The target is a GIY-YIG domain-containing protein, with the sequence: MSEQTSIWFLYVIRTAKQSLYTGITTDVQRRLRQHQNNKGAKHLKGHQDLKVVYQVKVGGRSLALKLEYRIKHLSKKDKEALIIQSPDLNNLLKLLDK

The starting design is an 89-residue minibinder, with the sequence: QIFTEQEIIDAAEDLRDLVEEKFGDKTIDLDEIEKELRKFLSNPPSPSPKYKVMINGHEVYMFVVDGQVYFDVLGELYKVNDGFLVEVQ

Co-folded model of the target and the binder:
Amino acid sequence: MSEQTSIWFLYVIRTAKQSLYTGITTDVQRRLRQHQNNKGAKHLKGHQDLKVVYQVKVGGRSLALKLEYRIKHLSKKDKEALIIQSPDLNNLLKLLDK
Amino acid sequence: QIFTEQEIIDAAEDLRDLVEEKFGDKTIDLDEIEKELRKFLSNPPSPSPKYKVMINGHEVYMFVVDGQVYFDVLGELYKVNDGFLVEVQ
């Protein structure tokens, strides 16, 4: 009954092979655990050392989906710069010209 | 099974990632996958034959058996478990 106004987060995971995965969720730690357990995370299969290297509270689902798309399609270099800067939502929006 | 907002987007993320892996296509939009999944879940056929969905030109099959949602991708069967895809066999 409490999912009527879910708060969405955008997150970035780094794998042991140094690749980056971008996603959205209402619970970053639950989603990370799902990926780590291999039981339900096919897209990260075989990766044992997953680390959340960036997360930001977004709020609404529609905005979270738009930001996920934009960040997913950044170059590796630009994603790494984003992780280092670790912007809050307002600064992230400025970075992406939203 | 009740499909919460979180379960739907989690399943859509996993399906997007699976399709990207199996077809070698890294350009699939999560928003598009979610829309197709919501469309299927809103009107699941009863009894549920396999329903073909084209995701960025790739064939994915969806169906329901005994209230359990399944995806078939290139002959590999996956079920949705707590918003999470689990390979069947």

The site spans target helices bearing Arg31, Gln34, Arg61, Leu65, Glu68, Tyr69 and Lys72, strands bearing Trp8, Tyr21 and Ile24, and a loop that includes Lys39 to His43. It combines many basic side chains with patches of nonpolar surface. The starting binder meets it with two helices, the loop between them and Phe84 on its fifth strand.

All structures and binding outcomes here are computed predictions, not experimental measurements. Each trial alters the working design, meaning the best design up to that point.

## Trial 1: position 13

The first change is p.Glu13Leu. In the binder's first helix, Glu13 forms a salt bridge with target Arg31 and hydrogen bonds to target Tyr11 and the Ile24 backbone.

Judged against the starting design, the variant's predicted hold is firmer, and it becomes the working design. Leu13 rests against target Trp8, Thr25 and Arg31. The binder shifts: its Asp17 now pairs with target Arg31, and its Asp31 replaces its Glu5 as a partner of target Arg61. Leucine probably covers this surface without the cost of stripping water from a carboxylate.

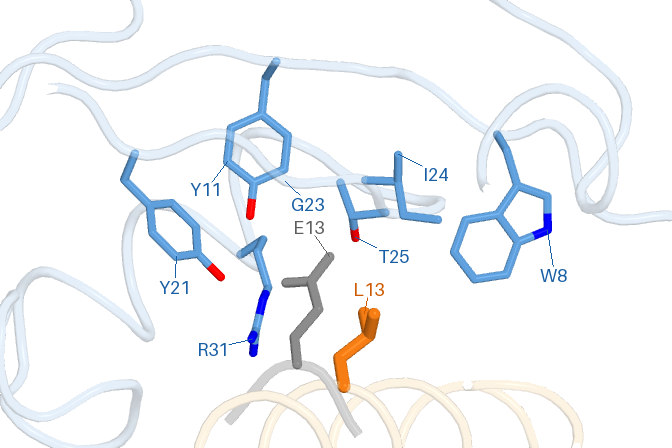
Position 13 in p.Glu13Leu, with the old side chain gray, the new one orange and target residues, including Trp8, Tyr11, Thr25 and Arg31, blue. These views use one predicted model apiece and draw its polar contacts as dashes; a bond that most other predictions lack is treated as absent in the text.

## Trial 2: positions 13 and 31

Here p.Leu13Val accompanies p.Asp31Ala. Binder Leu13 contacts target Trp8, Thr25 and Arg31, while Asp31, in the second helix, pairs with target Arg61.

The predicted effect on binding is strongly unfavorable, and the variant is dropped. It cannot be placed reliably on the target, so its contacts are unknown. Valine's shorter reach, alanine's inability to bond with arginine, or both could be responsible.

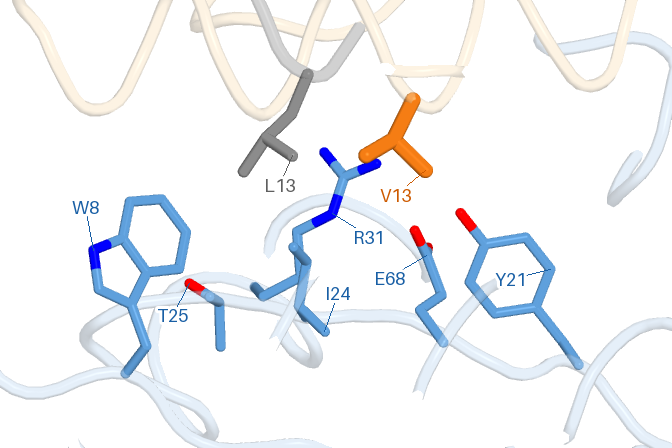
The p.Leu13Val change, shown with target residues including Trp8, Thr25 and Arg31.

## Trial 3: positions 27, 49 and 86

This trial combines p.Thr27Asp and p.Pro49Glu, both in loops, with p.Val86Glu in the fifth strand. None of the original residues contacts the target consistently.

Evaluated for predicted binding, the combination is favorable, and all three changes are kept. Binder Asp27 lies against target Tyr69 and hydrogen bonds to His73. Glu86 grazes target Lys39, and Glu49 finds no lasting partner. The new loop contacts are a plausible explanation, as is added negative charge facing a basic site, but no change is tested alone.

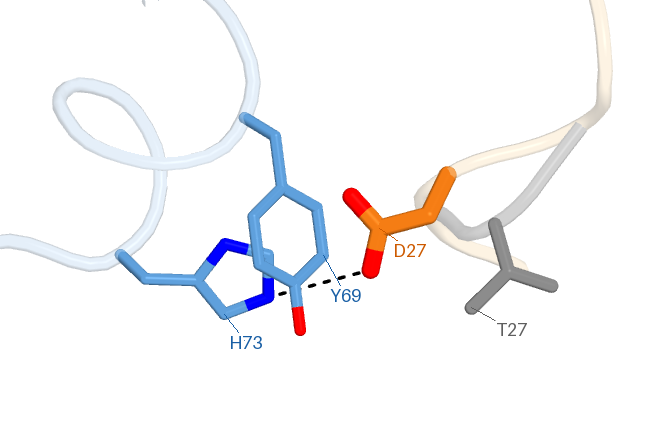
The p.Thr27Asp change beside target Tyr69 and His73.

## Trial 4: positions 31 and 65

The changes are p.Asp31Asn and p.Val65Lys. Binder Asp31 has its salt bridge to target Arg61, and Val65, in the second strand, has no regular target contact.

Predicted binding moves upward, and both changes enter the working design. Asn31 hydrogen bonds to target Arg61, while binder Lys65 remains uninvolved. A neutral polar group appears sufficient at position 31, perhaps because binder Glu34 already offers that arginine a negative charge. The contacts do not show which change brings the gain.

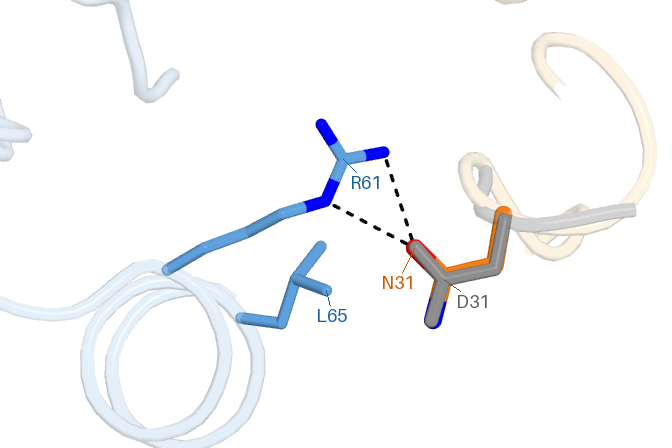
The p.Asp31Asn change beside target Arg61 and Leu65.

## Trial 5: position 17

The change p.Asp17Glu lengthens a first-helix side chain by one carbon. Binder Asp17 lies against target Tyr21, hydrogen bonds to it and pairs with target Arg31.

Introduced into the working design, it loosens predicted binding and is not retained. Glu17 keeps these interactions and also reaches target His43, while binder Glu20 and Lys26 gain bonds to target Lys72. The contacts therefore do not explain the loss. Possibly the longer, more flexible side chain costs more to hold in place.

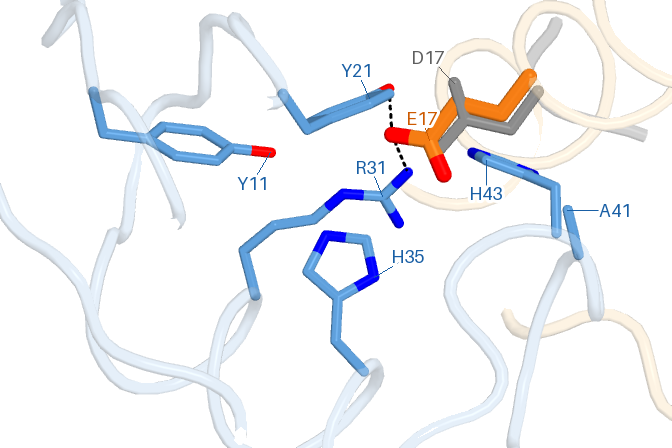
The p.Asp17Glu change among target residues including Tyr21, Arg31 and His43.

## Trial 6: positions 16, 22 and 27

This variant carries p.Arg16Leu, p.Lys22Gln and p.Asp27Val. In the first helix, binder Arg16 pairs with target Glu68 but sits near the like charge of Lys72, and binder Lys22 is similarly close to target Lys42. Asp27 engages target Tyr69 and His73.

Against the working design, the modelled hold is far looser, so the changes are discarded. Leu16 and Gln22 only brush their neighboring target lysines. Val27 touches both target rings but cannot hydrogen bond through its side chain. Losing that bond and the Glu68 salt bridge may outweigh any relief from repulsion.

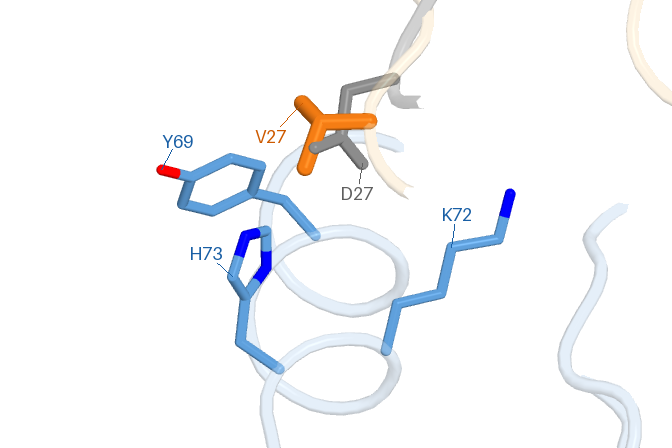
The p.Asp27Val change beside target Tyr69, Lys72 and His73.

## Trial 7: position 87

The single change is p.Glu87Thr, in the fifth strand. Binder Glu87 forms a salt bridge with target Lys42.

The computed effect on binding is favorable, and the change is carried forward. Thr87 hydrogen bonds to the backbone of target Lys39, including a bond between the two main chains, and neighboring Glu86 gains a hydrogen bond to target Asn37. Threonine favors extended backbones and may settle the strand against the target loop, which seems worth more than the salt bridge.

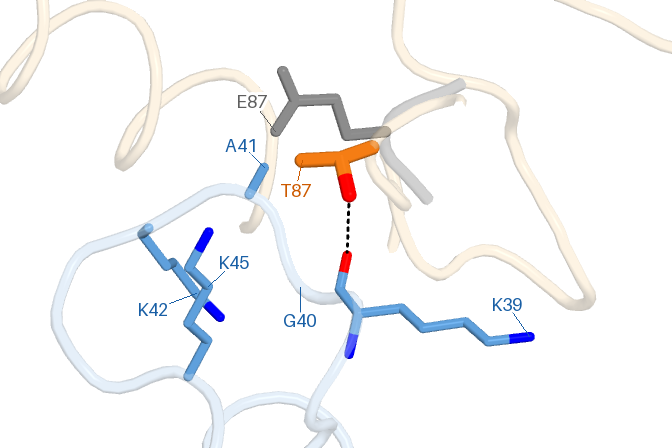
The p.Glu87Thr change beside target Lys39, Gly40, Ala41, Lys42 and Lys45.

## Trial 8: positions 30, 36 and 87

Two second-helix changes, p.Leu30Phe and p.Glu36Thr, join p.Thr87Glu. Binder Leu30 touches target Leu65, Glu36 has no consistent partner, and Thr87 bonds to the target Lys39 backbone.

On predicted binding, the call is strongly unfavorable, and the working design stands. Phe30 reaches target Trp8, Arg61 and Leu65, while Thr36 makes no lasting contact. Glu87 gives up the backbone bonds and merely skims target Lys45. Binder Asp17 and Leu18 also lose packing contacts. Reversing trial 7 probably contributes, so the phenylalanine cannot be judged separately.

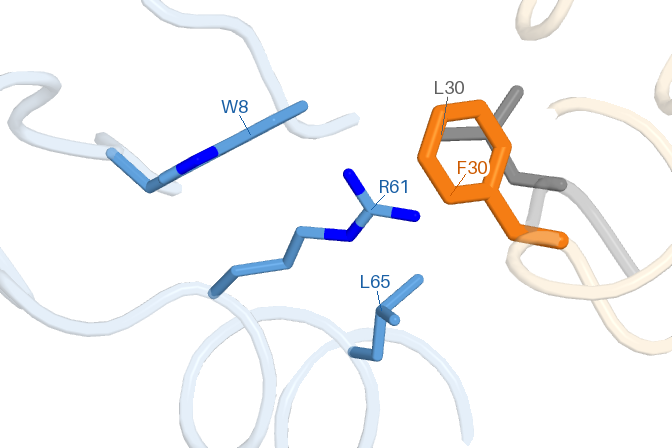
The p.Leu30Phe change beside target Trp8, Arg61 and Leu65.

## Trial 9: positions 20, 26 and 84

The changes are p.Glu20Asp, p.Lys26Asp and p.Phe84Met. Binder Glu20, in the first helix, and Lys26, in the following loop, lightly touch target Lys72 and His73 respectively. Phe84 lies against target Arg30 and Gln34.

Predicted binding falls steeply, and none is adopted. Asp20 grazes target Lys42, and Asp26 hydrogen bonds to His73 while binder Asp27 loses contact with target Tyr69. Met84 touches target Gln34 and Lys39 but not Arg30. The loss may reflect a disturbed binder loop or the removal of a flat ring suited to lying against arginine.

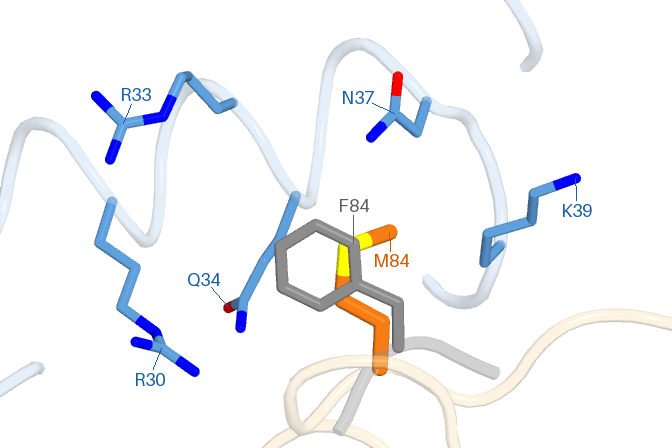
The p.Phe84Met change among target residues including Arg30, Gln34 and Lys39.

## Trial 10: positions 5, 85 and 86

This trial joins p.Glu5His, in the first helix, to p.Leu85Gln and p.Glu86Tyr. Binder Glu5 has no steady partner. Leu85 meets target Ala41 through both packing and a main-chain hydrogen bond, and Glu86 engages target Asn37 and Lys39.

Built into the working design, these changes greatly loosen predicted binding and are rejected. The binder shifts, and although His5 hydrogen bonds to target Ser6, neither Gln85 nor Tyr86 maintains contact. Detachment of this part of the strand is the likeliest cause.

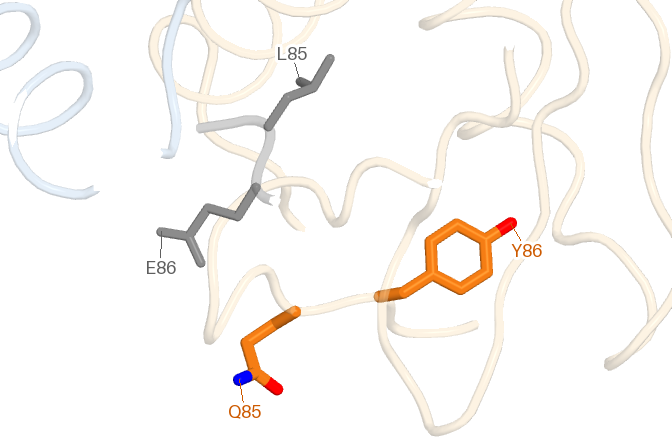
The p.Glu86Tyr and p.Leu85Gln changes, with the old binder laid onto the new pose and no target residue close enough to draw.

## Trial 11: positions 29 and 69

Here p.Asp29Ser, just before the second helix, accompanies p.Val69Leu in the third strand. Neither binder residue regularly touches the target in the working design.

The variant's predicted hold is looser, and it is set aside. Neither replacement engages the target, yet binder Asp17, Leu18 and Glu86 lose contacts with target Lys42, Ala41 and Asn37 respectively. An indirect effect on the binder's shape is possible, but the cause is unclear.

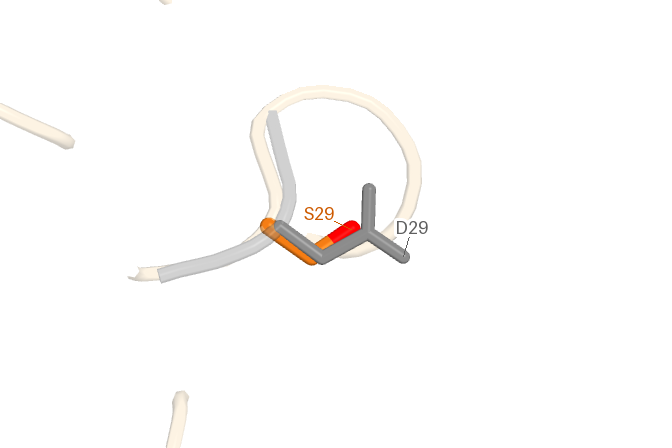
The p.Asp29Ser change, with no target residue close enough to draw.

## Trial 12: position 45

The change p.Pro45Ala replaces a binder loop proline that has no stable target contact.

The predicted effect on binding is essentially null, and the working design keeps proline. Ala45 likewise makes no lasting contact, suggesting that proline's rigidity here matters little to recognition.

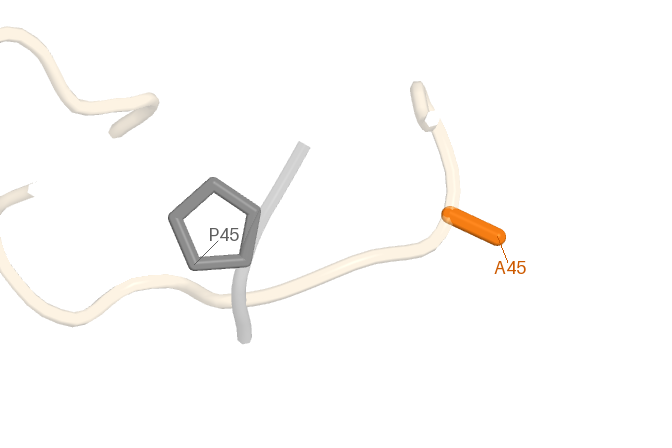
The p.Pro45Ala change, with the old binder laid onto the new pose and no target residue near enough to show.

## Trial 13: positions 27 and 38

The changes are p.Asp27Asn and p.Arg38Lys. Binder Asp27 lies against target Tyr69 and His73 and hydrogen bonds to the latter. Arg38, in the second helix, has no consistent partner.

The computed verdict on binding is strongly unfavorable, and both are dropped. Asn27 hydrogen bonds to both target residues, and Lys38 stays uninvolved, but binder Asp17, Leu18 and Leu85 lose interactions with target Ala41 or Lys42. Position 27 may need its negative charge, consistent with trial 6, although the effect of Lys38 cannot be excluded.

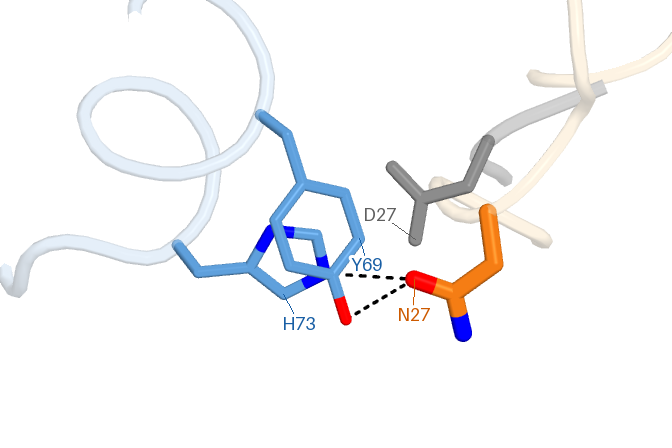
The p.Asp27Asn change beside target Tyr69 and His73.

## Trial 14: positions 16, 34 and 86

This variant combines p.Arg16Pro, p.Glu34Lys and p.Glu86Asp. Binder Arg16 pairs with target Glu68, close to Lys72. Glu34, in the second helix, pairs with target Arg61, and Glu86 contacts target Asn37 and Lys39.

Predicted binding drops sharply, and the variant is abandoned. No dependable binding arrangement emerges. Proline could disrupt the first helix, lysine could repel target Arg61, and aspartate could fall short of its partners, but these possibilities remain unseparated.

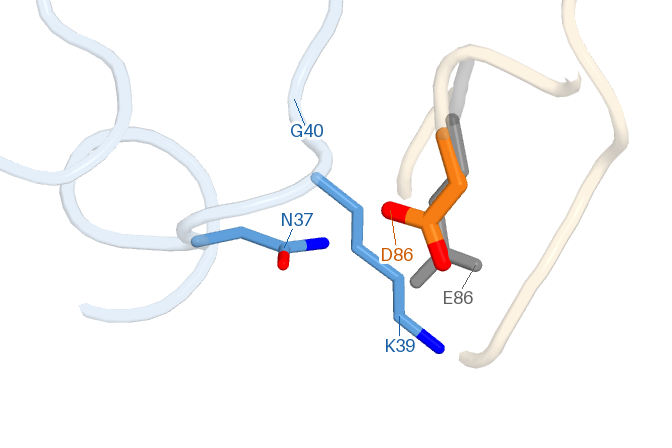
The p.Glu86Asp change near target Asn37, Lys39 and Gly40, with the variant laid onto the earlier design's pose.

## Trial 15: position 43

The change p.Asn43Lys adds a positive charge to a binder loop, where Asn43 makes no regular target contact.

Placed in the working design, it leaves predicted binding about the same and is not carried forward. Lys43 also finds no partner, so its charge is probably too remote to matter.

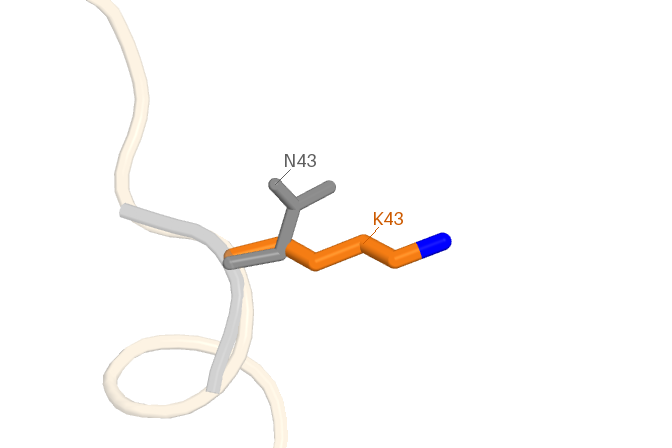
The p.Asn43Lys change, with no target residue close enough to draw.

## Trial 16: positions 17, 21 and 84

The changes are p.Asp17Leu, p.Glu21Trp and p.Phe84Asn. Binder Asp17 engages target Tyr21, Arg31 and Lys42. Glu21, one helical turn along, touches target Lys42 and His43 and hydrogen bonds to the His43 backbone. Phe84 covers target Arg30 and Gln34.

Compared with the working design, the predicted hold is far looser, and the changes are declined. Leu17 and Trp21 retain only packing, against target Tyr21 and His43 respectively. Asn84 hydrogen bonds to target Gln34 but leaves Arg30, and binder Glu86 and Thr87 lose their hydrogen bonds to the target loop. Losses on both helix and strand probably contribute.

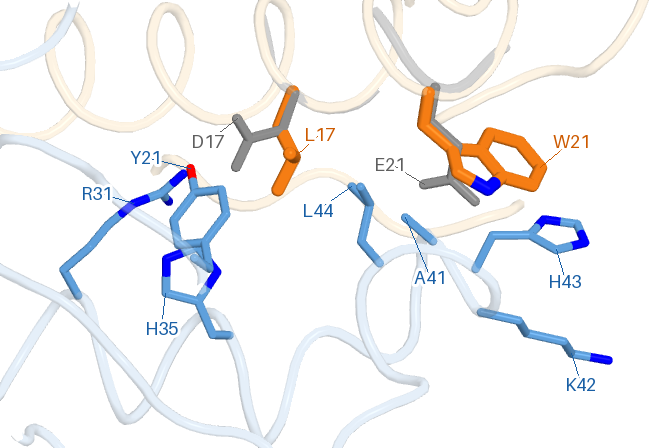
The p.Asp17Leu and p.Glu21Trp changes among target residues including Tyr21, Arg31, Lys42 and His43.

## The resulting design

The best design is that of trial 7, carrying p.Glu13Leu, p.Thr27Asp, p.Asp31Asn, p.Pro49Glu, p.Val65Lys, p.Val86Glu and p.Glu87Thr. It is predicted to bind far better than the starting design, with a confidently modelled interface.

Its sequence is: QIFTEQEIIDAALDLRDLVEEKFGDKDIDLNEIEKELRKFLSNPPSPSEKYKVMINGHEVYMFVKDGQVYFDVLGELYKVNDGFLETVQ

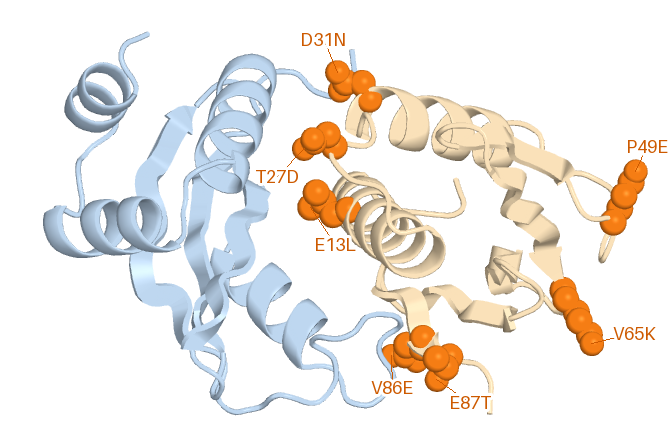
The whole final complex, with the target pale blue, the binder pale orange and side chains that differ from the start as orange spheres.

## What the target wants

The predictions favor a binder helix with nonpolar Leu13 against target Thr25 and Arg31, flanked by acids: Asp10 and Asp14 for the target's basic residues, short Asp17 for Tyr21 and Arg31, and Glu21 for His43. They also favor a strand laid along the target loop, with Thr87 bonding to the Lys39 backbone. The preferences at binder positions 13, 17 and 87 are the clearest, since each rests on a single change.

Combined changes suggest keeping aromatic Phe84 against target Arg30, nonpolar Leu85 against Ala41, and Glu86 within reach of Asn37. They also support binder Arg16 opposite target Glu68, Asp27 at Tyr69 and His73, Leu30 at Leu65, and Asn31 with Glu34 at Arg61. Binder positions 43 and 45 appear tolerant.

The predictions argue against glutamate at binder positions 13, 17 and 87 and, less certainly, against removing the charge at 27 or the ring at 84. Basic as this site is, an extra salt bridge does not ensure better predicted binding, and several weaker variants share a loss of contact with target Ala41 and Lys42.